Researcher: The target is a BLUF domain-containing protein from Thalassolituus.

Target sequence: MNLVRLIYASHKTEFWNDLELGKLLESAQRFNKAKNLTGMLYFNRKYFLQCIEGQRDDVSALYSEIVKDKRHRDVQILAFEEIDEREMEHWNMCYLPDSQVTQSMVLKYTNGTDFDPFSMTGRGALNFMLNASRQLKASQRDVAEKPAGH

Starting nanobody, numbered sequentially along the chain: QVQLVESGGGLVQAGGSLRLSCAASRRTSSLYLMAWFRQAPGKEREFVAKIYWSDGDTTYGDSVKGRFTISRDNAEYLVYLQMDSLKPEDTAVYYCAALYLELDGNNMVVYKYWGQGTQVTVSS

Co-folded model of the target and the binder:
Amino acid sequence: MNLVRLIYASHKTEFWNDLELGKLLESAQRFNKAKNLTGMLYFNRKYFLQCIEGQRDDVSALYSEIVKDKRHRDVQILAFEEIDEREMEHWNMCYLPDSQVTQSMVLKYTNGTDFDPFSMTGRGALNFMLNASRQLKASQRDVAEKPAGH
Amino acid sequence: QVQLVESGGGLVQAGGSLRLSCAASRRTSSLYLMAWFRQAPGKEREFVAKIYWSDGDTTYGDSVKGRFTISRDNAEYLVYLQMDSLKPEDTAVYYCAALYLELDGNNMVVYKYWGQGTQVTVSS
Repeated sequence: MNLVRLIYASHKTEFWNDLELGKLLESAQRFNKAKNLTGMLYFNRKYFLQCIEGQRDDVSALYSEIVKDKRHRDVQILAFEEIDEREMEHWNMCYLPDSQVTQSMVLKYTNGTDFDPFSMTGRGALNFMLNASRQLKASQRDVAEKPAGH
Repeated sequence: QVQLVESGGGLVQAGGSLRLSCAASRRTSSLYLMAWFRQAPGKEREFVAKIYWSDGDTTYGDSVKGRFTISRDNAEYLVYLQMDSLKPEDTAVYYCAALYLELDGNNMVVYKYWGQGTQVTVSS
């Protein structure tokens, strides 16, 4: 079994629709669960940054579909590597909201004051997403008011 | 349950102004964005404006850019739509929308809510 990690960055296009975010996440989570893919997705008003872990063949096939998606452009691989263990095994697709990103995090992982994943190293992008996910878990509420039916 | 309550609609003459407001009953950090949409009789629902809750960043539909301003009261979970230089074409029911992002176990889930709408009528 050849476990790999892919990290890529891309630009959002006008075809992105925030109101479809729920359908996108649900579909990605279902697809990833079926293939034992794990990962995280971050985006803001300009960029996507995604990490995907899984079997080499499945990750390679998924990347081919990702490049074709018109909701983003300028897809650039930041890292593609064999790994001994997952970092994101709990997540079929963890969406990391922009609200989890502070100015100190931007400075820590980039060369500037604005978030730009194209200036990140692959390791920097990985650590950024892992840090953001730990902050998300710490801040997320277990509210009694979970809506029925999602 | 999340309830979105719009107010501020009414009748106004062309060239006039109105300010809509929308209150979100669920006041949590999981609020991702709030938005305004509108629907005129016989037409499909049209995006008007949105504001991301974390940083207040805004986006506008082409038909209202430069005339409408979305803003927020972050502490009170209120969003506003200031509508200036109103035209008869702006006549519609205006809907507030909100997206919330929450963990449900190991998955991030998006909850989308709509208000019931408020009528804006612009007379010529």

All structures and binding effects here are model predictions, not experimental findings.

What do you predict the binder mutant Y111H/K112R does to target engagement?

Modeller: Engagement is predicted to weaken, so the starting design remains the baseline. In CDR3, Arg112 keeps the lysine's hydrogen bond to the backbone of target Leu19 and adds packing against that residue, while position 111 makes no lasting contact either way. Binder Tyr32 switches its hydrogen bond from target Tyr95 to Asp18. These contacts don't explain the loss.

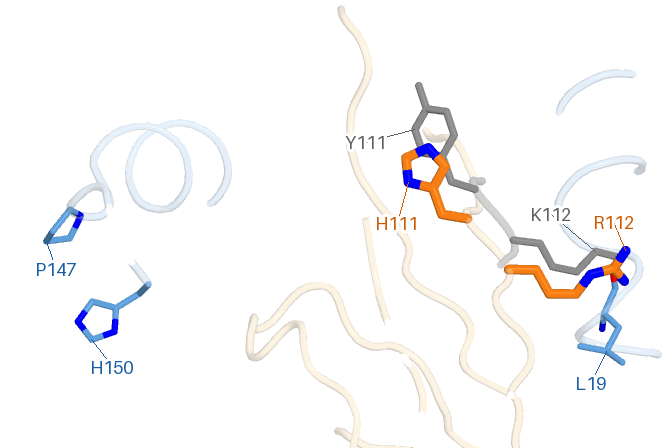
Y111H/K112R near target Leu19, Pro147 and His150, with old side chains gray, new ones orange and target residues blue. Only one of the repeated predictions is pictured each time, with dashes for its possible hydrogen bonds; a bond that most other predictions lack is treated as absent in the text.

Researcher: How is binding affected by S29P/L33T?

Modeller: Very negatively in the prediction, so neither replacement is kept. In CDR1, Ser29 has no stable contact, but Leu33 rests against target Asp18. The mutant cannot be placed reliably on the target. Proline may distort the loop, or the smaller, more polar threonine may give up useful packing.

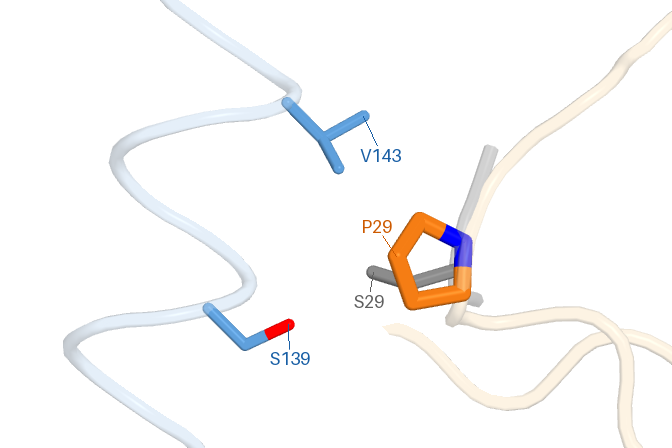
S29P with target Ser139 and Val143.

Researcher: Does binding get worse or better with L101G/K112D?

Modeller: Far worse, according to the model, and the baseline stands. Binder Leu101 lies against target Tyr95 and Pro97, with a backbone hydrogen bond to Gln140, while binder Lys112 bonds to the backbone of target Leu19. No convincing bound arrangement emerges for the mutant. Glycine removes a hydrophobic side chain and aspartate cannot donate lysine's hydrogen bond, so either could be responsible.

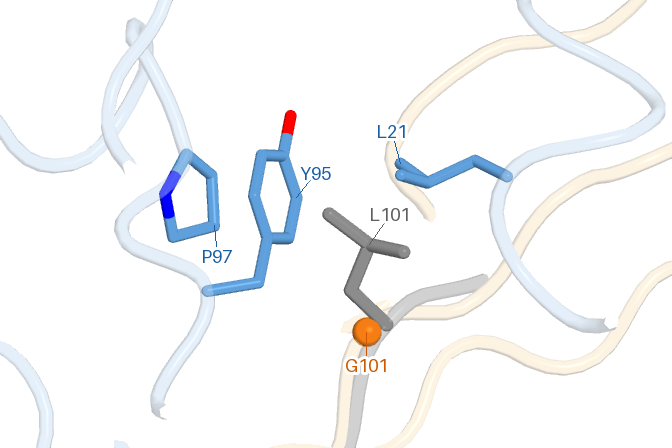
L101G with target Leu21, Tyr95 and Pro97.

Researcher: Suppose I claim V110M/Y113F binds better than the baseline. Do you agree?

Modeller: I disagree; predicted binding is about equal, and the baseline is unchanged. In CDR3, Met110 covers target Leu21 and Gly22 as valine does, and position 113 has no steady contact in either form. Binder Tyr32 trades target Tyr95 for Asp18 and Leu21, and binder Trp114 leaves target Leu19. This target helix seems to accept a longer hydrophobic neighbour without rewarding it.

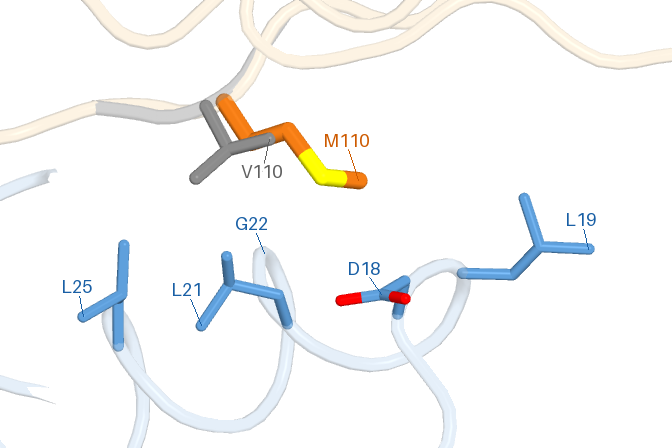
V110M with target Leu21, Gly22 and Leu25.

Researcher: Does Y52R/L99S reduce binding?

Modeller: Yes, predicted binding falls sharply, and the mutant is dropped. Tyr52 in CDR2 touches and hydrogen-bonds to target Asp18, while Leu99 in CDR3 sits against target Asp18 and Leu19. The mutant has no dependable docking position. Arginine could in principle pair with aspartate, so its size or the lost leucine packing is a likelier cause than its charge.

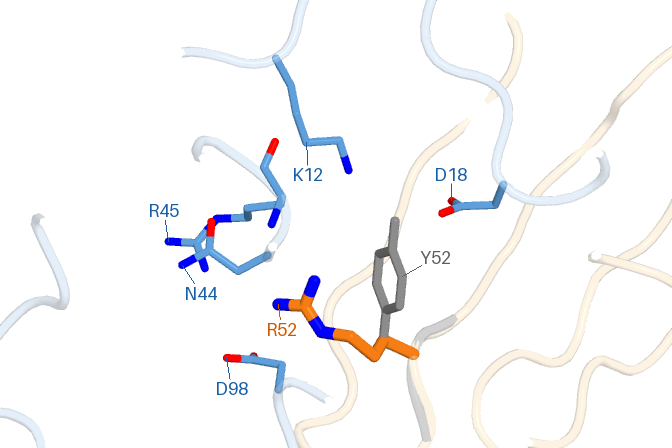
Y52R, laid onto the baseline's pose, with target Asp18, Arg45 and Asp98.

Researcher: What consequence do you predict for K50F/Y52Q?

Modeller: Engagement is expected to strengthen, and this becomes the baseline. In CDR2, Phe50 exchanges lysine's salt bridge with target Asp18 for packing against Asp18 and Leu19, while Gln52 preserves a hydrogen bond to that aspartate. Binder Tyr32 moves from target Tyr95 to Asp18, and target Leu19 gains binder Leu33 but loses Trp114. Covering that target leucine with a ring plausibly helps, though the replacements aren't separated here.

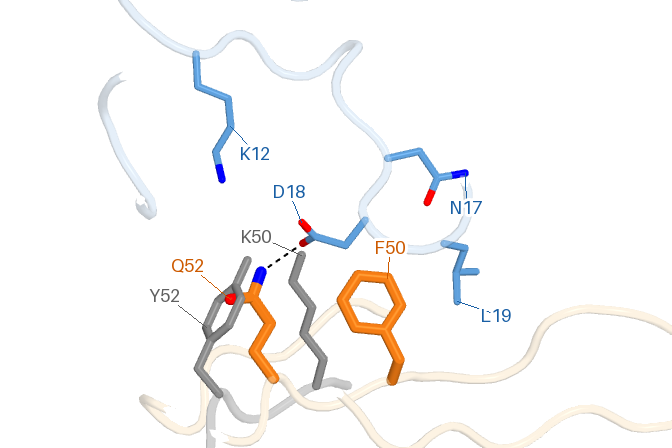
K50F/Y52Q with target Asn17, Asp18 and Leu19.

Researcher: How does Y32K/N107D affect binding?

Modeller: The modelled effect is strongly negative, so the baseline stays. In CDR1, Tyr32 hydrogen-bonds to target Asp18 and leans on Asp18 and Leu21, whereas Lys32 touches target Tyr95 instead. In CDR3, Asp107 stays against target Gln29 and adds a hydrogen bond to the Asn92 backbone. The binder shifts, its Leu101 losing target Leu21 and its Leu103 losing target Leu136. The aromatic ring may help seat it.

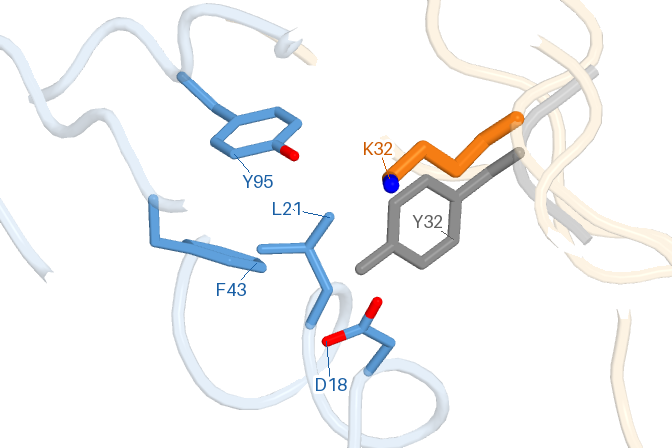
Y32K with target Asp18, Leu21, Phe43 and Tyr95.

Researcher: Is binding better or worse with L33H/F50Y?

Modeller: Much worse, by prediction, and neither replacement carries forward. Binder Leu33 and Phe50 both press against target Asp18 and Leu19, and the mutant yields no trustworthy complex. Both replacements bring polar groups toward the target leucine, where burying them without hydrogen-bond partners could be costly.

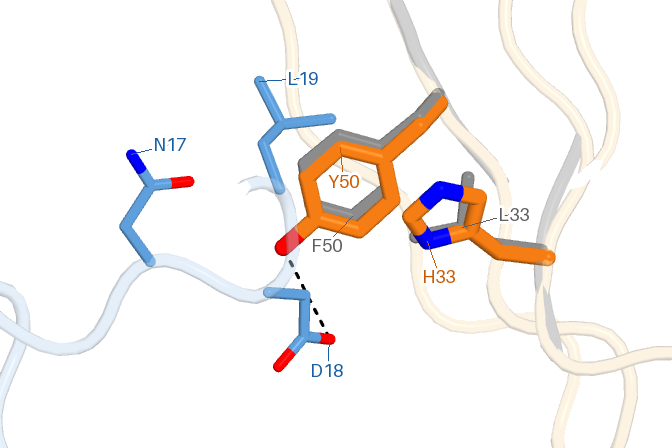
L33H/F50Y with target Asn17, Asp18 and Leu19.

Researcher: Agree or disagree: D55Y/L99G binds better than the baseline?

Modeller: Disagree; it is predicted to bind far worse and is set aside. Asp55 in CDR2 forms a salt bridge with target Arg45, though it also lies near the like-charged Asp98. Binder Leu99 only grazes target Asp18 and Leu19. The mutant's placement is uncertain, but tyrosine would forfeit the salt bridge, and glycine might loosen CDR3.

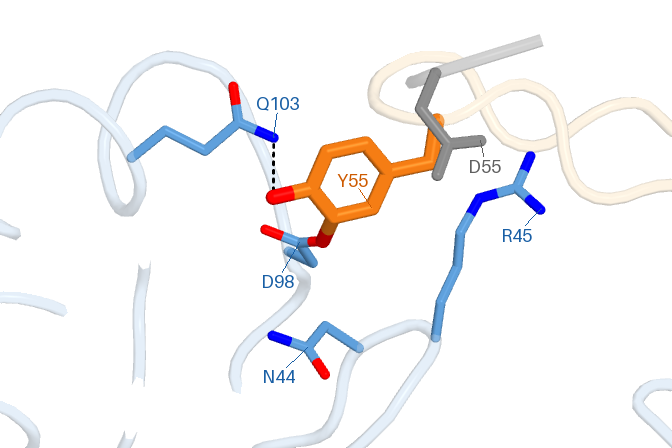
D55Y with target Asn44, Arg45 and Asp98.

Researcher: Does L33P/L103I weaken binding?

Modeller: Yes, severely in the model, so the baseline holds. Binder Leu33 contacts target Asp18 and Leu19, and Leu103 in CDR3 nestles against target Trp91, Leu136 and Gln140. No reliable binding mode appears for the mutant. Proline may strain the CDR1 backbone, although isoleucine's different branching could also contribute.

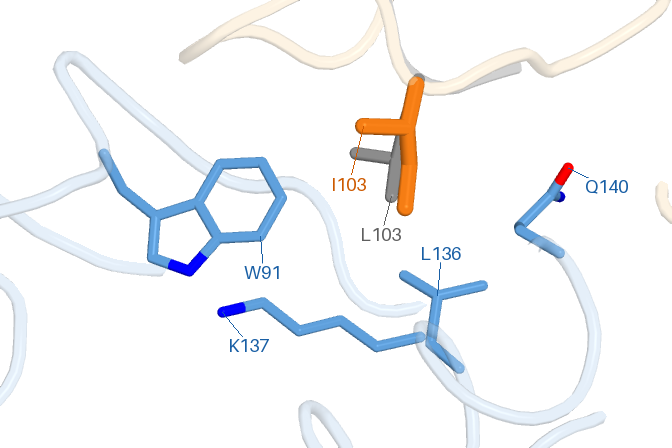
L103I with target Trp91, Leu136, Lys137 and Gln140.

Researcher: What is your prediction for target engagement with R27S/Q52K?

Modeller: Stronger engagement is predicted, making this the new baseline. Binder Lys52 lies against target Asp18 and forms a salt bridge where glutamine offers a hydrogen bond. Position 27 in CDR1 has no persistent contact before or after, and binder Leu101 loses target Leu21. Pairing the aspartate's charge while retaining binder Phe50 is the likely benefit, but R27S may contribute indirectly.

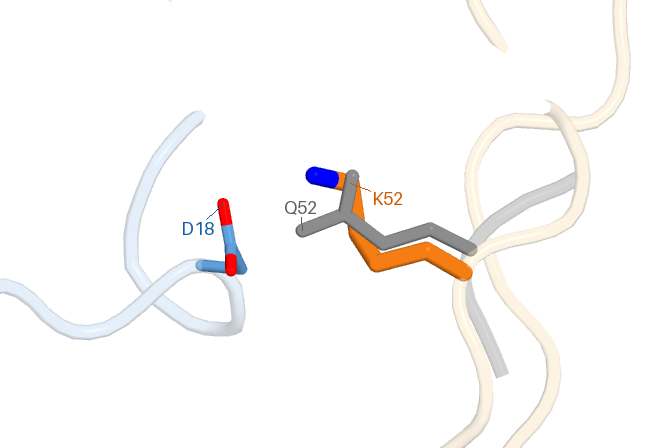
Q52K with target Asp18.

Researcher: How is binding affected by K52Y/M108Y?

Modeller: Very negatively, as computed, and both replacements are discarded. Binder Tyr52 hydrogen-bonds to target Asp18 and touches Arg45, but the salt bridge is gone. In CDR3, Met108 contacts target Leu25, Tyr95, Pro97 and Leu136, with a backbone hydrogen bond to Gln29; tyrosine keeps only Tyr95 and Pro97. Binder Leu33 also loses target Asp18. Lost charge pairing and poorer packing may both matter.

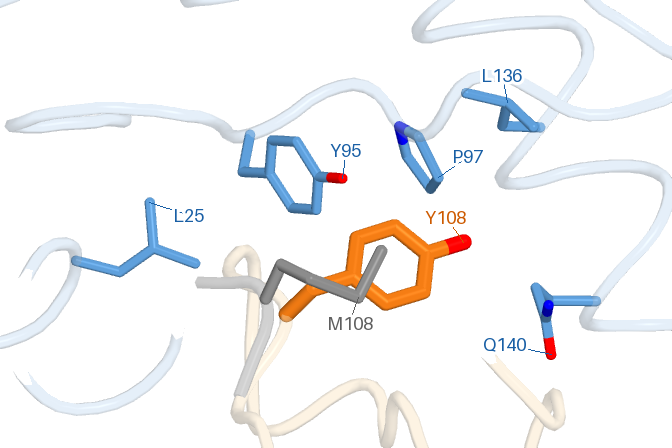
M108Y with target Leu25, Tyr95, Pro97 and Leu136.

Researcher: Does Y32F/M108Y make binding worse or better?

Modeller: Far worse is the prediction, leaving the baseline in place. Binder Phe32 adds packing against target Phe43 and Tyr95 but lacks the hydroxyl to bond with Asp18. Binder Tyr108 abandons methionine's hydrophobic contacts for target Asn92, with backbone hydrogen bonds to Gln29 and Asn92. The binder repositions, and although its Asn106 gains hydrogen bonds, its Leu101 loses target Pro97. The new contacts apparently don't compensate.

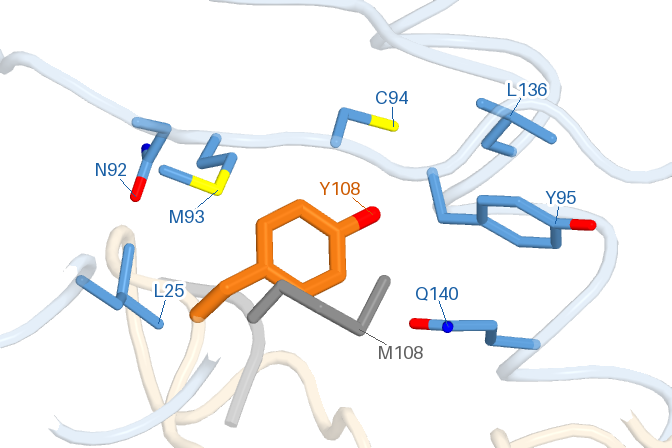
M108Y with target Leu25, Asn92, Tyr95 and Leu136.

Researcher: Say I claim L103V/M108N improves on the baseline. Do you agree?

Modeller: I disagree; modelled binding is about the same, so it isn't adopted. Binder Val103 retains leucine's contacts with target Trp91 and Gln140. Binder Asn108 loses target Leu25, Pro97 and Leu136, but keeps the Gln29 bond and Tyr95 packing and adds a hydrogen bond to the Tyr95 backbone. That bond may offset the lost hydrophobic contact.

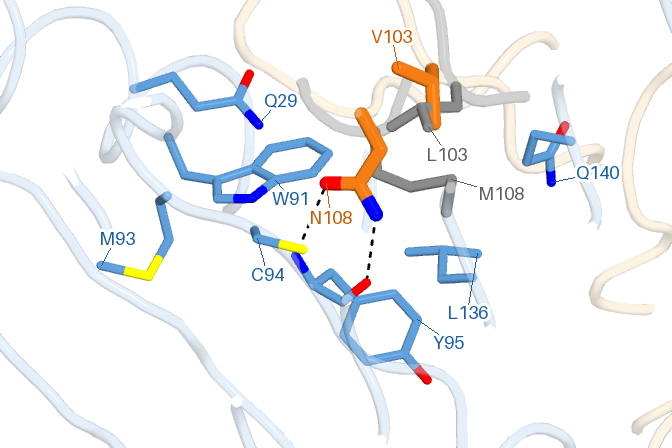
L103V/M108N with target Gln29, Trp91, Tyr95 and Gln140.

Researcher: Does E102Q/M108W reduce binding?

Modeller: Yes, it is expected to, and the baseline remains. In CDR3, Glu102 just brushes target Gln140, whereas Gln102 meets target Pro147. Binder Trp108 touches target Tyr95 and Pro97 and bonds to the Tyr95 backbone, but loses Leu25, Leu136 and the Gln29 bond. Since asparagine preserves the Gln29 bond, tryptophan's bulk may be the difficulty.

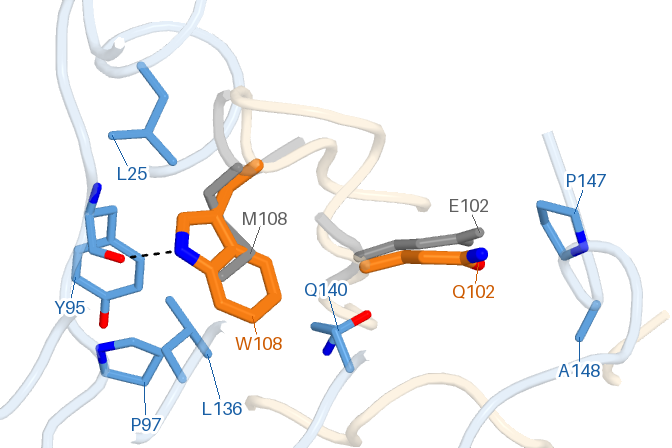
E102Q/M108W with target Tyr95, Pro97, Gln140 and Pro147.

Researcher: What do you predict for engagement with F50K/M108Y?

Modeller: The prediction is weaker engagement, so this mutant isn't kept. Binder Lys50 regains its salt bridge to target Asp18 at the cost of phenylalanine's packing against Asp18 and Leu19, and binder Lys52 stops packing against the aspartate. Binder Tyr108 holds only target Tyr95 and Pro97. A new backbone hydrogen bond between binder Asn106 and target Trp91 seems insufficient to make up for these losses.

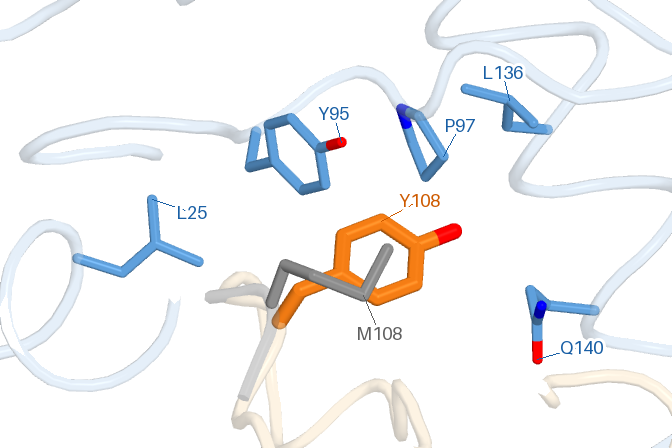
M108Y with target Leu25, Tyr95, Pro97 and Leu136.

Researcher: How does F50G/V110L affect binding?

Modeller: Very negatively in the model, and the baseline is retained. Binder Gly50 loses phenylalanine's contacts with target Asp18 and Leu19, while binder Leu110 still covers target Leu21 and Gly22. The binder shifts: its Phe37 and Leu99 leave target Leu19, and its Asp57 approaches the like-charged target Asp18. Removing the ring looks like the main cause, though it isn't isolated.

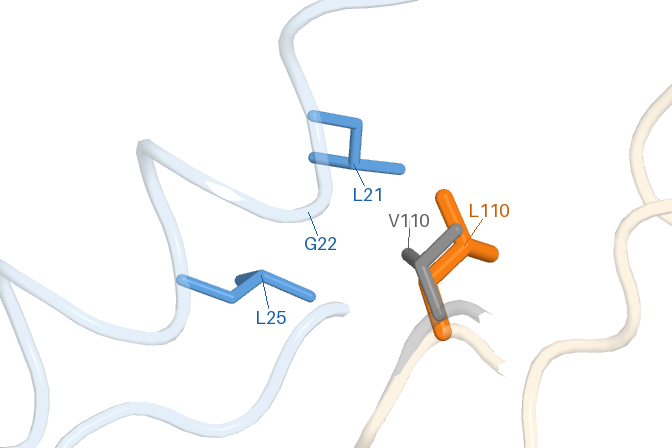
V110L with target Leu21, Gly22 and Leu25.

Researcher: Which design is best overall?

Modeller: The one carrying R27S/K50F/Y52K relative to the start. It is predicted to bind far better than the starting nanobody, with moderate confidence in the modelled interface.

Its sequence is: QVQLVESGGGLVQAGGSLRLSCAASRSTSSLYLMAWFRQAPGKEREFVAFIKWSDGDTTYGDSVKGRFTISRDNAEYLVYLQMDSLKPEDTAVYYCAALYLELDGNNMVVYKYWGQGTQVTVSS

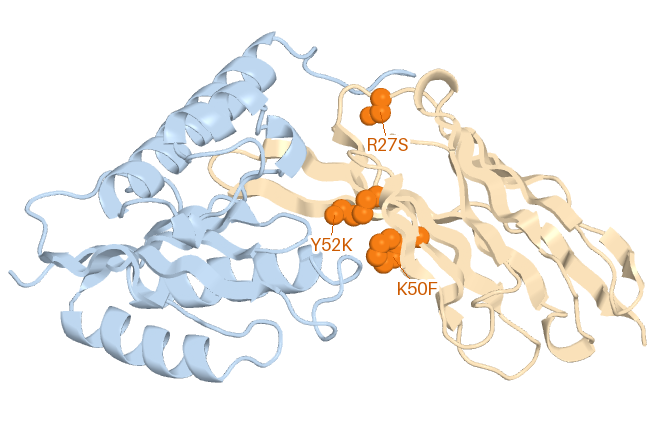
The whole final complex, with the target pale blue, the binder pale orange and the R27S/K50F/Y52K side chains as orange spheres.

Researcher: What does this target want from a binder?

Modeller: The predictions favor hydrophobic cover for target Leu19 alongside polar partners for Asp18. Binder Leu33, Phe37, Phe47, Phe50 and Leu99 surround the leucine, while binder Lys52 pairs with the aspartate and Tyr32 hydrogen-bonds to it. Acidic side chains at binder positions 55 and 57 complement target Arg45.

In CDR3, they favor aliphatic side chains: Leu101 against target Tyr95 and Pro97, leucine or valine at 103 against target Trp91 and Gln140, and valine or methionine at 110 against target Leu21 and Gly22. Binder position 108 suits flexible methionine or compact asparagine, both of which keep the backbone hydrogen bond to target Gln29.

Because the replacements come in pairs, individual preferences are inferences. With that caution, the predictions disfavor aromatic rings at binder position 108, polar residues or proline at 33, losing the tyrosine at 32, and cutting 50, 99 or 101 down to very small residues.